Researcher: The binder covers an exposed strand and a neighbouring helix on the target, an AsnC family transcriptional regulator from Paracoccus.

The target sequence is: MPDATDRRILRQLLADPGIANAELAERAGVTPASLWRRLERMRETGTIRATESRIDWRRLGYEVEVSLRFTLDKTDPRAFDDFIAAARRVPEVTEIQTFLGSVDLRLSVIARDMAHWQQIYRESILTLPHVTDSDALMLVSTIKDVQELPL

The starting design, a 63-residue minibinder, is: SAADEAFRRAAEAAMRDYARDLREYIRERPGLPSLELVEAEARTFRRGGERFALFYLHVRRRQ

Modelled complex:
Amino acid sequence: MPDATDRRILRQLLADPGIANAELAERAGVTPASLWRRLERMRETGTIRATESRIDWRRLGYEVEVSLRFTLDKTDPRAFDDFIAAARRVPEVTEIQTFLGSVDLRLSVIARDMAHWQQIYRESILTLPHVTDSDALMLVSTIKDVQELPL
Amino acid sequence: SAADEAFRRAAEAAMRDYARDLREYIRERPGLPSLELVEAEARTFRRGGERFALFYLHVRRRQ
């Protein structure tokens, strides 16, 4: 479990992700050596994810990104589990989220181009189980995308 | 502008073609006949001097 010093480090890192380690150590009140050991431990234990959480898919050649919203037929109690299991098998699905309300799930899908999107949609999305309603919206831009504690 | 209008018309035409092909695909596929493409729409906009098109699809299970 992260201690108080680890939490101070995390707050500074989230507020300024580009902060130099020397400055991070100074603000957190630790030596640079202590900072390095604490960061390494947090990566090993999973407090800090080893893979960065945000990828710019366009830089990797994925020019199309689509947000899909789904409503399921919940008369079958396995509806969510079945849908999620199927969605997880689709390589181009990069996010799966669940909701309380009229929308049950949202997926993010990436594709190289429109032809690739059309193939994914027909072969992998339309076949998802238990769907009663869905819509697909092409993502235009992300206006705010920060990972920080609201202080 | 005439160029903006031409771009919009092309995007709308492409979307009509896509919607037609998608409806045909759904109709012909054995596992999909309970689905219906309710709406397909293209919209256009400008950003950074470039023109873009985006799409919206609404699919539901038939009653």

How do they fit together?

Modeller: All structures and binding effects here are computed predictions, not experimental measurements. The binder's second strand pairs with the target's strand, with backbone hydrogen bonds from F55, L57, V59 and R61 to target M138, A136, S134 and T132, respectively. From the binder's helix, Y18, L22, Y25 and I26 meet the target's surface between W117 and L126.

Researcher: What does I26L do in the binder's helix?

Modeller: Predicted affinity is about the same. Isoleucine rests against target L126, whereas leucine, equally greasy but differently branched, only grazes it. Nearby contacts are both gained and lost, perhaps cancelling out, and the starting design stays.

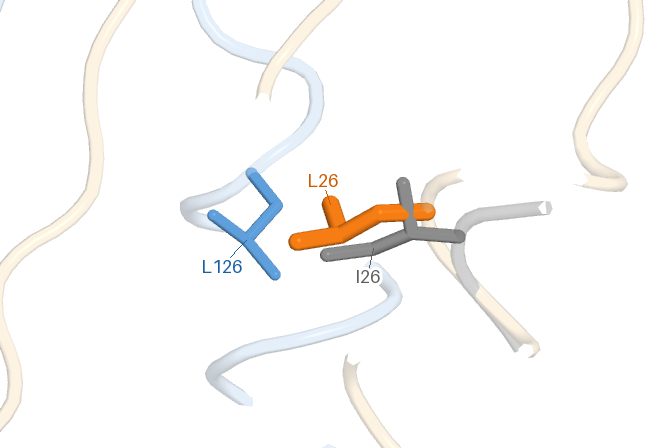
I26L beside target L126, with the old side chain in gray, the new one in orange and the target in blue. Only one of the repeated predictions is pictured each time, with dashes for its possible hydrogen bonds; the description keeps to bonds found in a majority of the models.

Researcher: And R61S, in the second strand?

Modeller: It comes out level in the prediction. Serine gives up arginine's salt bridge to target D73 but keeps the backbone bond to target T132, and the binder shifts. The salt bridge therefore seems dispensable here. The substitution is not kept.

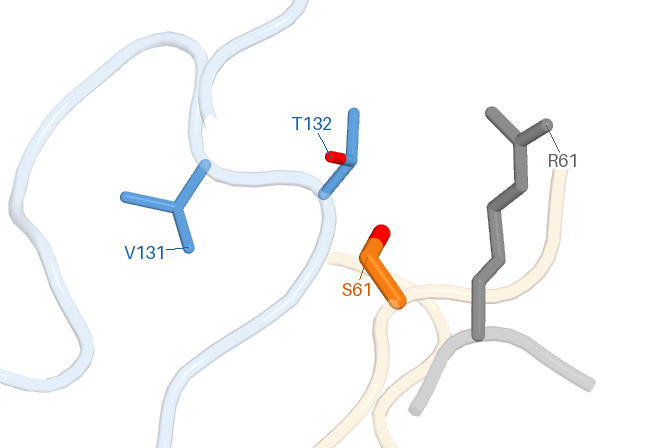
R61S with target V131 and T132, the old binder laid onto the new pose.

Researcher: What about F55W+Y56V+H58R, all in that strand?

Modeller: This mutant is predicted to weaken binding greatly and is dropped. Originally, F55 nestles among target V66, M114, W117 and M138, while Y56 and H58 hydrogen-bond to target D135 and D133. The mutant cannot be placed reliably on the target, so its contacts are unknown and no single substitution can be blamed.

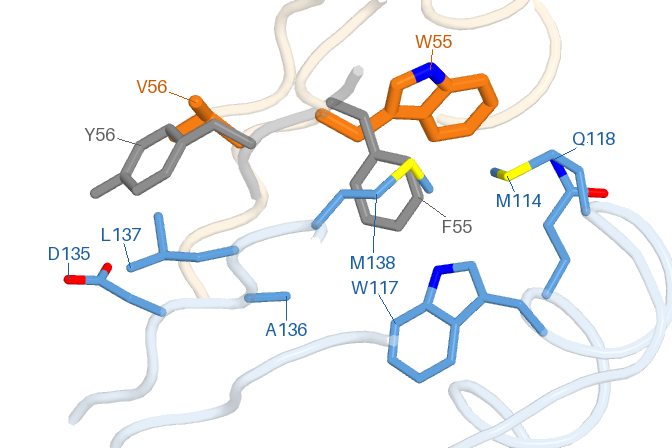
F55W+Y56V with target residues including M114, W117, D135 and M138.

Researcher: How does R47Q+Y56V+R61F fare, across both strands?

Modeller: It falls far behind the start in the prediction. It replaces the side chains bonding to target S141, D135 and D73, and no dependable bound arrangement emerges. Y56V is shared with the previous mutant, hinting that valine cannot replace tyrosine's reach and hydroxyl, but neither mutant isolates it.

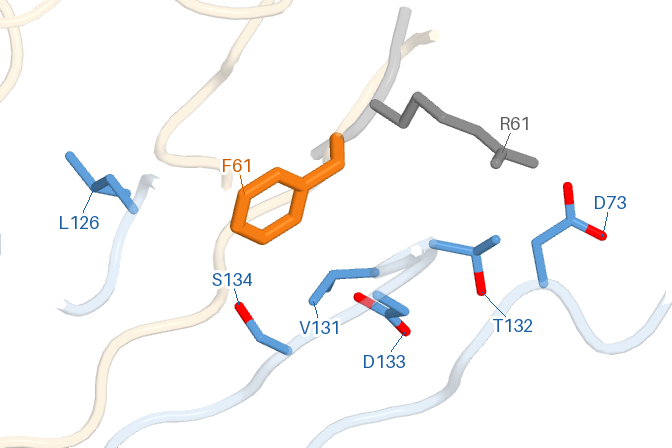
R61F with target residues including D73, T132 and D133.

Researcher: What happens with A14I, in the helix?

Modeller: Predicted affinity increases, making this the best design so far. Alanine has no lasting contact, while the larger isoleucine reaches target I143. The binder shifts, bringing its F7 against I143 too and its Y18 against target M114 and W117, while its F45 and R47 let go of target V140 and S141. Added hydrophobic contact along the helix plausibly outweighs the losses.

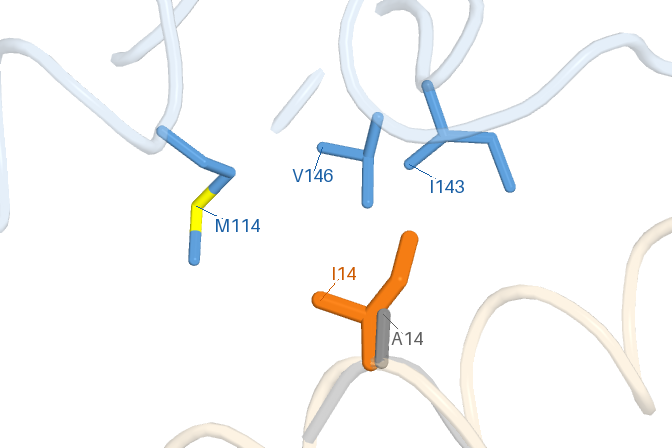
A14I with target M114, I143 and V146, the old binder laid onto the new pose.

Researcher: With A14I carried forward, what does M15I do next door?

Modeller: It leaves predicted binding essentially unchanged and is not kept. Methionine and isoleucine both merely brush target M138, so there is probably little contact to gain or lose by the swap.

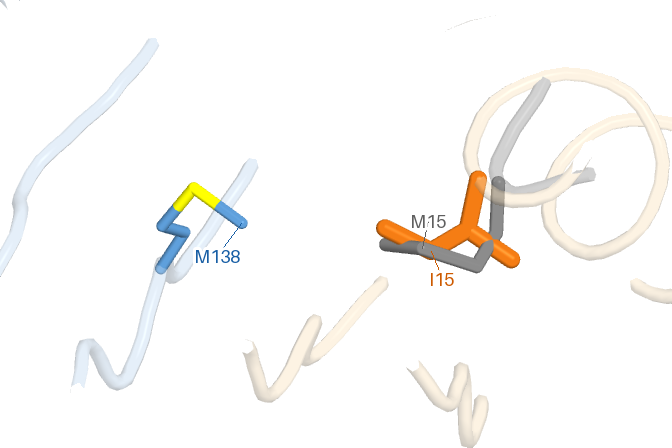
M15I beside target M138.

Researcher: And F7A+M15L+F52M, in the helix and second strand?

Modeller: The prediction puts it level with the A14I design, which stays. Binder positions 7 and 14 loosen from target I143, and position 15 loses its faint touch on target M138. Methionine at 52 lies against target L139 and S141 as phenylalanine does, suggesting that another sizeable hydrophobic side chain can serve there.

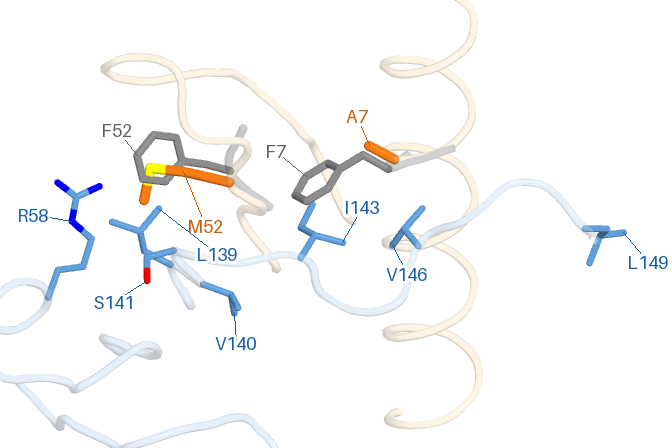
F7A+F52M with target residues including L139, S141 and I143.

Researcher: What about I26L+F45V+A53M, spread over the helix and both strands?

Modeller: It comes out ahead in the prediction and becomes the best design so far. L26 skims target L126, where isoleucine in the A14I design has no steady contact. V45 retains little of phenylalanine's contact with target L139, and M53 keeps alanine's backbone bond to target V140. Binder F7 and I14 lose their packing against target I143. These contacts do not explain the gain. Valine and methionine generally suit strands, which might help, but the credit belongs to the combination.

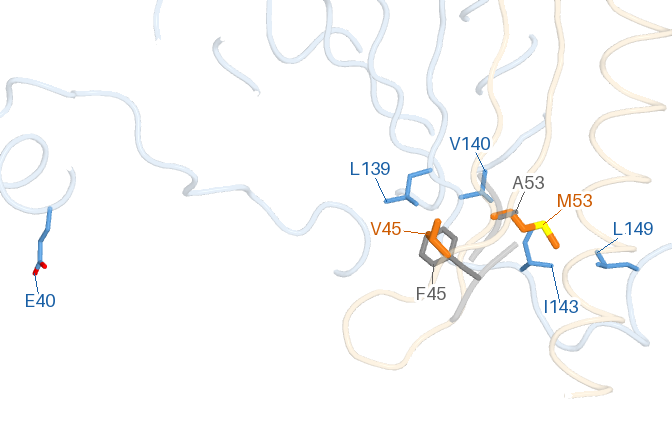
F45V+A53M with target residues including L139, V140 and I143.

Researcher: On that background, what does F7A+R29N+F52K do, in the helix, loop and second strand?

Modeller: Predicted affinity decreases, so it is set aside. A7 loses a glancing contact with target V146, and the shorter N29 loses arginine's hydrogen bond to the backbone of target R122. K52 still meets target L139 and S141 but no longer target R58. A positive lysine may be unwelcome near that arginine, though its effect is not isolated.

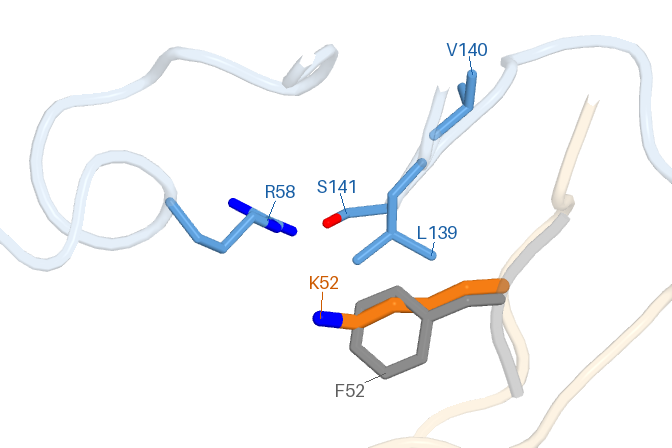
F52K with target R58, L139, V140 and S141.

Researcher: What about F55W alone, in the second strand?

Modeller: It is predicted to weaken binding, and phenylalanine stays. Tryptophan keeps the backbone bond to target M138 and the packing against target M114 and M138, but loses target V140. Further along, binder L57 loses contact with M138, and V59 loses a hydrogen bond to target S134. The larger ring probably fits this hydrophobic patch less well, consistent with the earlier mutant containing it.

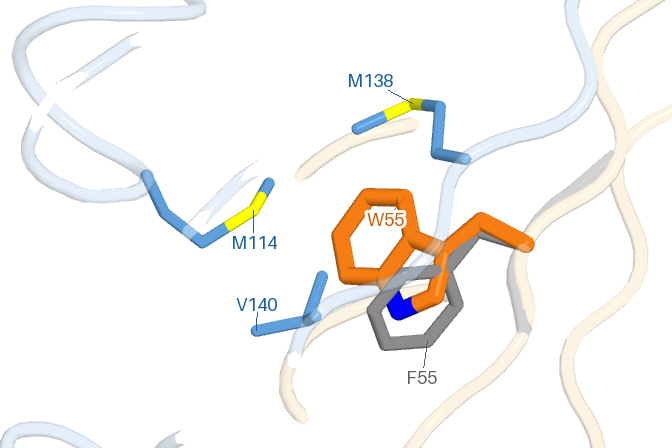
F55W with target M114, M138 and V140.

Researcher: How does A13R fare, in the helix?

Modeller: There is no appreciable change in predicted affinity. Neither alanine nor arginine makes a lasting contact with the target, which may be why the added bulk and charge are tolerated. It is not carried forward.

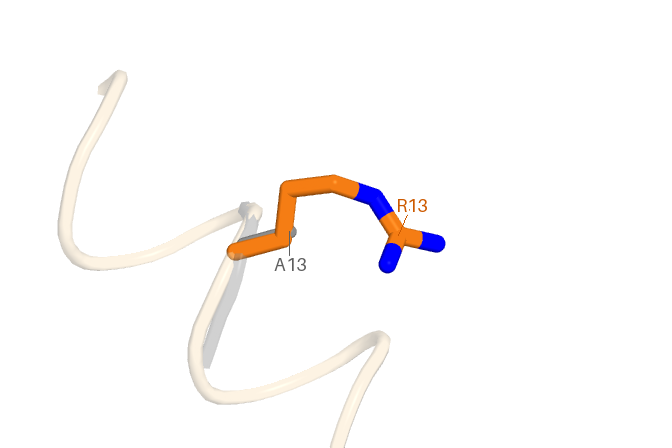
A13R, the old binder laid onto the new pose, with no target residue close enough to draw.

Researcher: And F52W+M53A+H58R, along the second strand?

Modeller: That mutant comes out behind the best design so far in the prediction. W52 trades contact with target R58 for target V140, while A53 keeps its backbone bond and touches target I143. At binder position 58, arginine replaces histidine's hydrogen bond to target D133 with a salt bridge. Binder F7 and I14 regain I143, but R29 loses its bond to target R122. With gains alongside the losses, the contacts give no clear explanation.

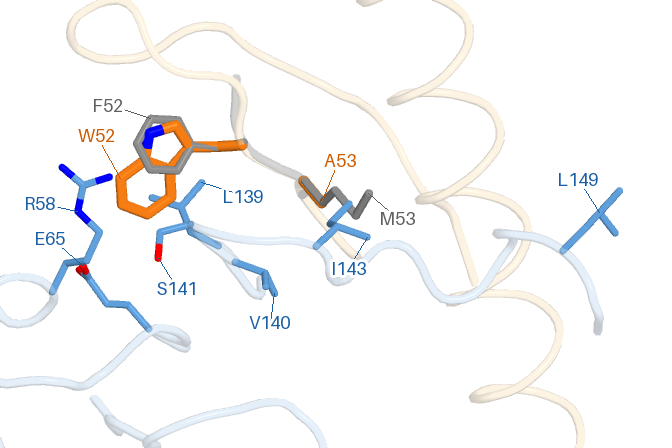
F52W+M53A with target residues including R58, L139, V140 and I143.

Researcher: What does E41R do, in the first strand?

Modeller: Predicted affinity decreases sharply, so glutamate stays. Neither side chain has a steady target contact, yet binder E50 loses its salt bridge to target R58, and F52 comes away from target L139 and S141, despite new contacts elsewhere. Reversing the charge may disturb the binder's own strands or its overall electrostatic match to the target, though the cause is uncertain.

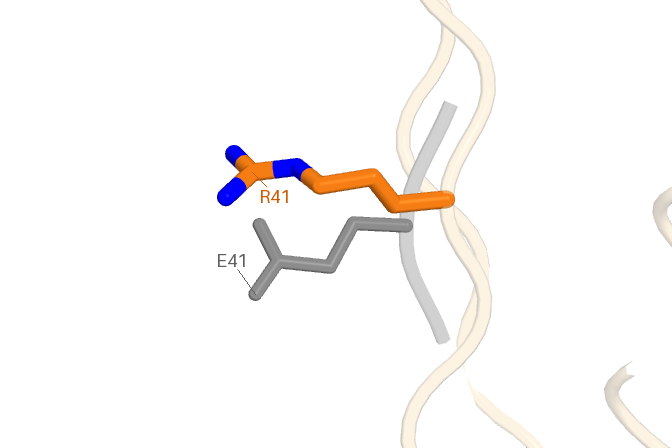
E41R, with no target residue close enough to draw.

Researcher: What about L26H+L32W+F52V, in the helix, loop and second strand?

Modeller: It lands far behind in the prediction and is discarded. Beforehand, both leucines lightly touch target L126, and F52 lies against target R58, L139 and S141. Afterwards, the binder's placement is too uncertain to read contacts. A more polar residue and a bulkier one near L126 could be responsible, as could removing the ring at 52.

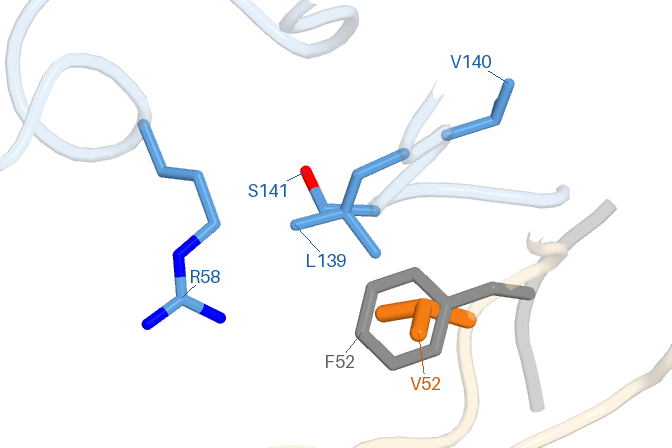
F52V with target R58, L139, V140 and S141.

Researcher: And E24R, in the helix?

Modeller: Predicted binding holds steady, and the best design so far is unchanged. Neither residue engages the target consistently. This is the same charge reversal as E41R, which suggests that the location of a charge matters more here than the binder's net charge.

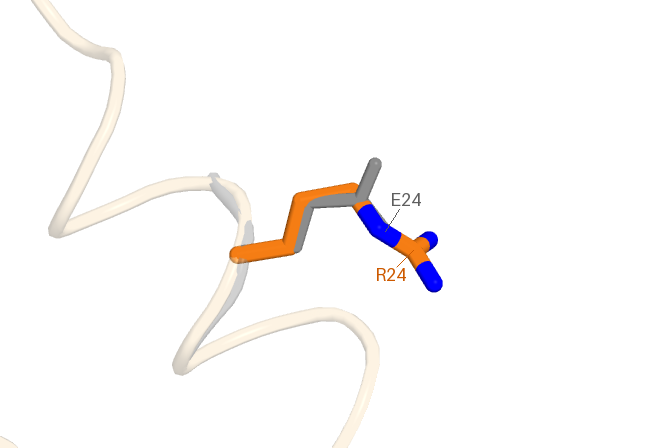
E24R, with no target residue near enough to be shown.

Researcher: How does Y18F+V59S+R60A fare, in the helix and second strand?

Modeller: It is predicted to weaken binding severely and is not kept. Y18F removes the hydroxyl available for hydrogen bonding to target W117, V59S replaces a strand-favoring residue paired with target S134, and R60A trims a side chain lying against target D133. No trustworthy complex emerges, and any of these might contribute.

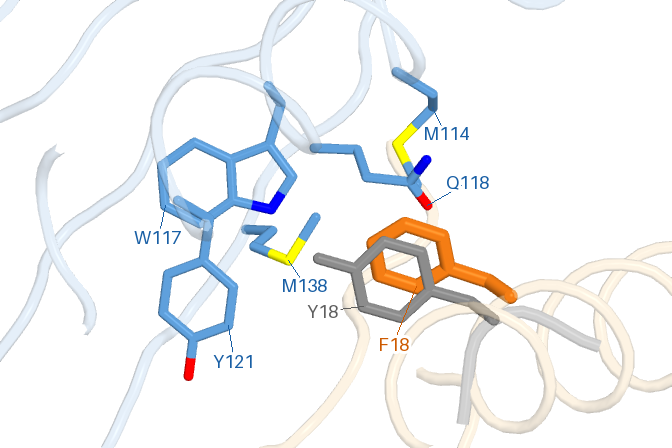
Y18F with target residues including M114, W117 and Q118, the mutant laid onto the earlier design's pose.

Researcher: Which design is best overall?

Modeller: The one carrying A14I+I26L+F45V+A53M, which comes out far ahead of the start in the prediction and has a confidently modelled interface.

Its sequence is: SAADEAFRRAAEAIMRDYARDLREYLRERPGLPSLELVEAEARTVRRGGERFMLFYLHVRRRQ

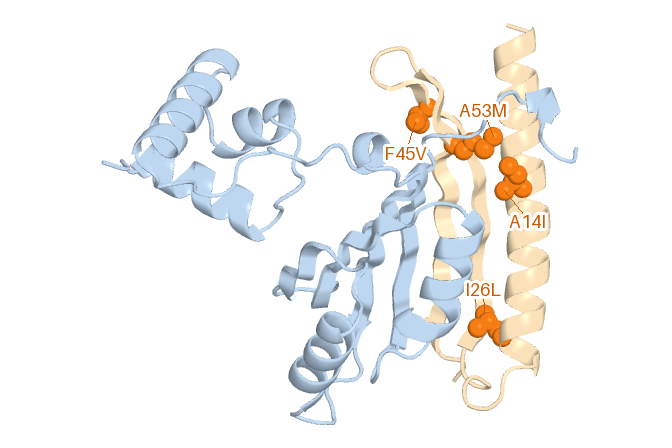
The final complex, with the target pale blue, the binder pale orange and side chains that differ from the start as orange spheres.

Researcher: So what does this target want from a binder?

Modeller: The predictions favor a strand, binder positions 53 to 61, paired along target T132 to V140. They prefer phenylalanine to tryptophan at 55, against target M114, M138 and V140. Position 52 appears to suit phenylalanine, or perhaps methionine, beside target L139. The best design keeps the hydrogen-bonding Y56 and H58 opposite target D135 and D133, and the acidic E50 opposite target R58, although none is varied alone. At 61, backbone pairing seems to matter more than charge.

On the helix side, the favored design has Y18 against target M114 and W117, L22 and Y25 against target Y121 and R122, and the loop's R29 reaching the backbone of R122. Isoleucine is preferred to alanine at 14, though its contact with target I143 does not persist, and L26, V45 and M53 are favored as a set.

The predictions argue against arginine at 41, even without a direct contact, and against combinations that strip several interface side chains of their hydrogen bonds or hydrophobic fit at once.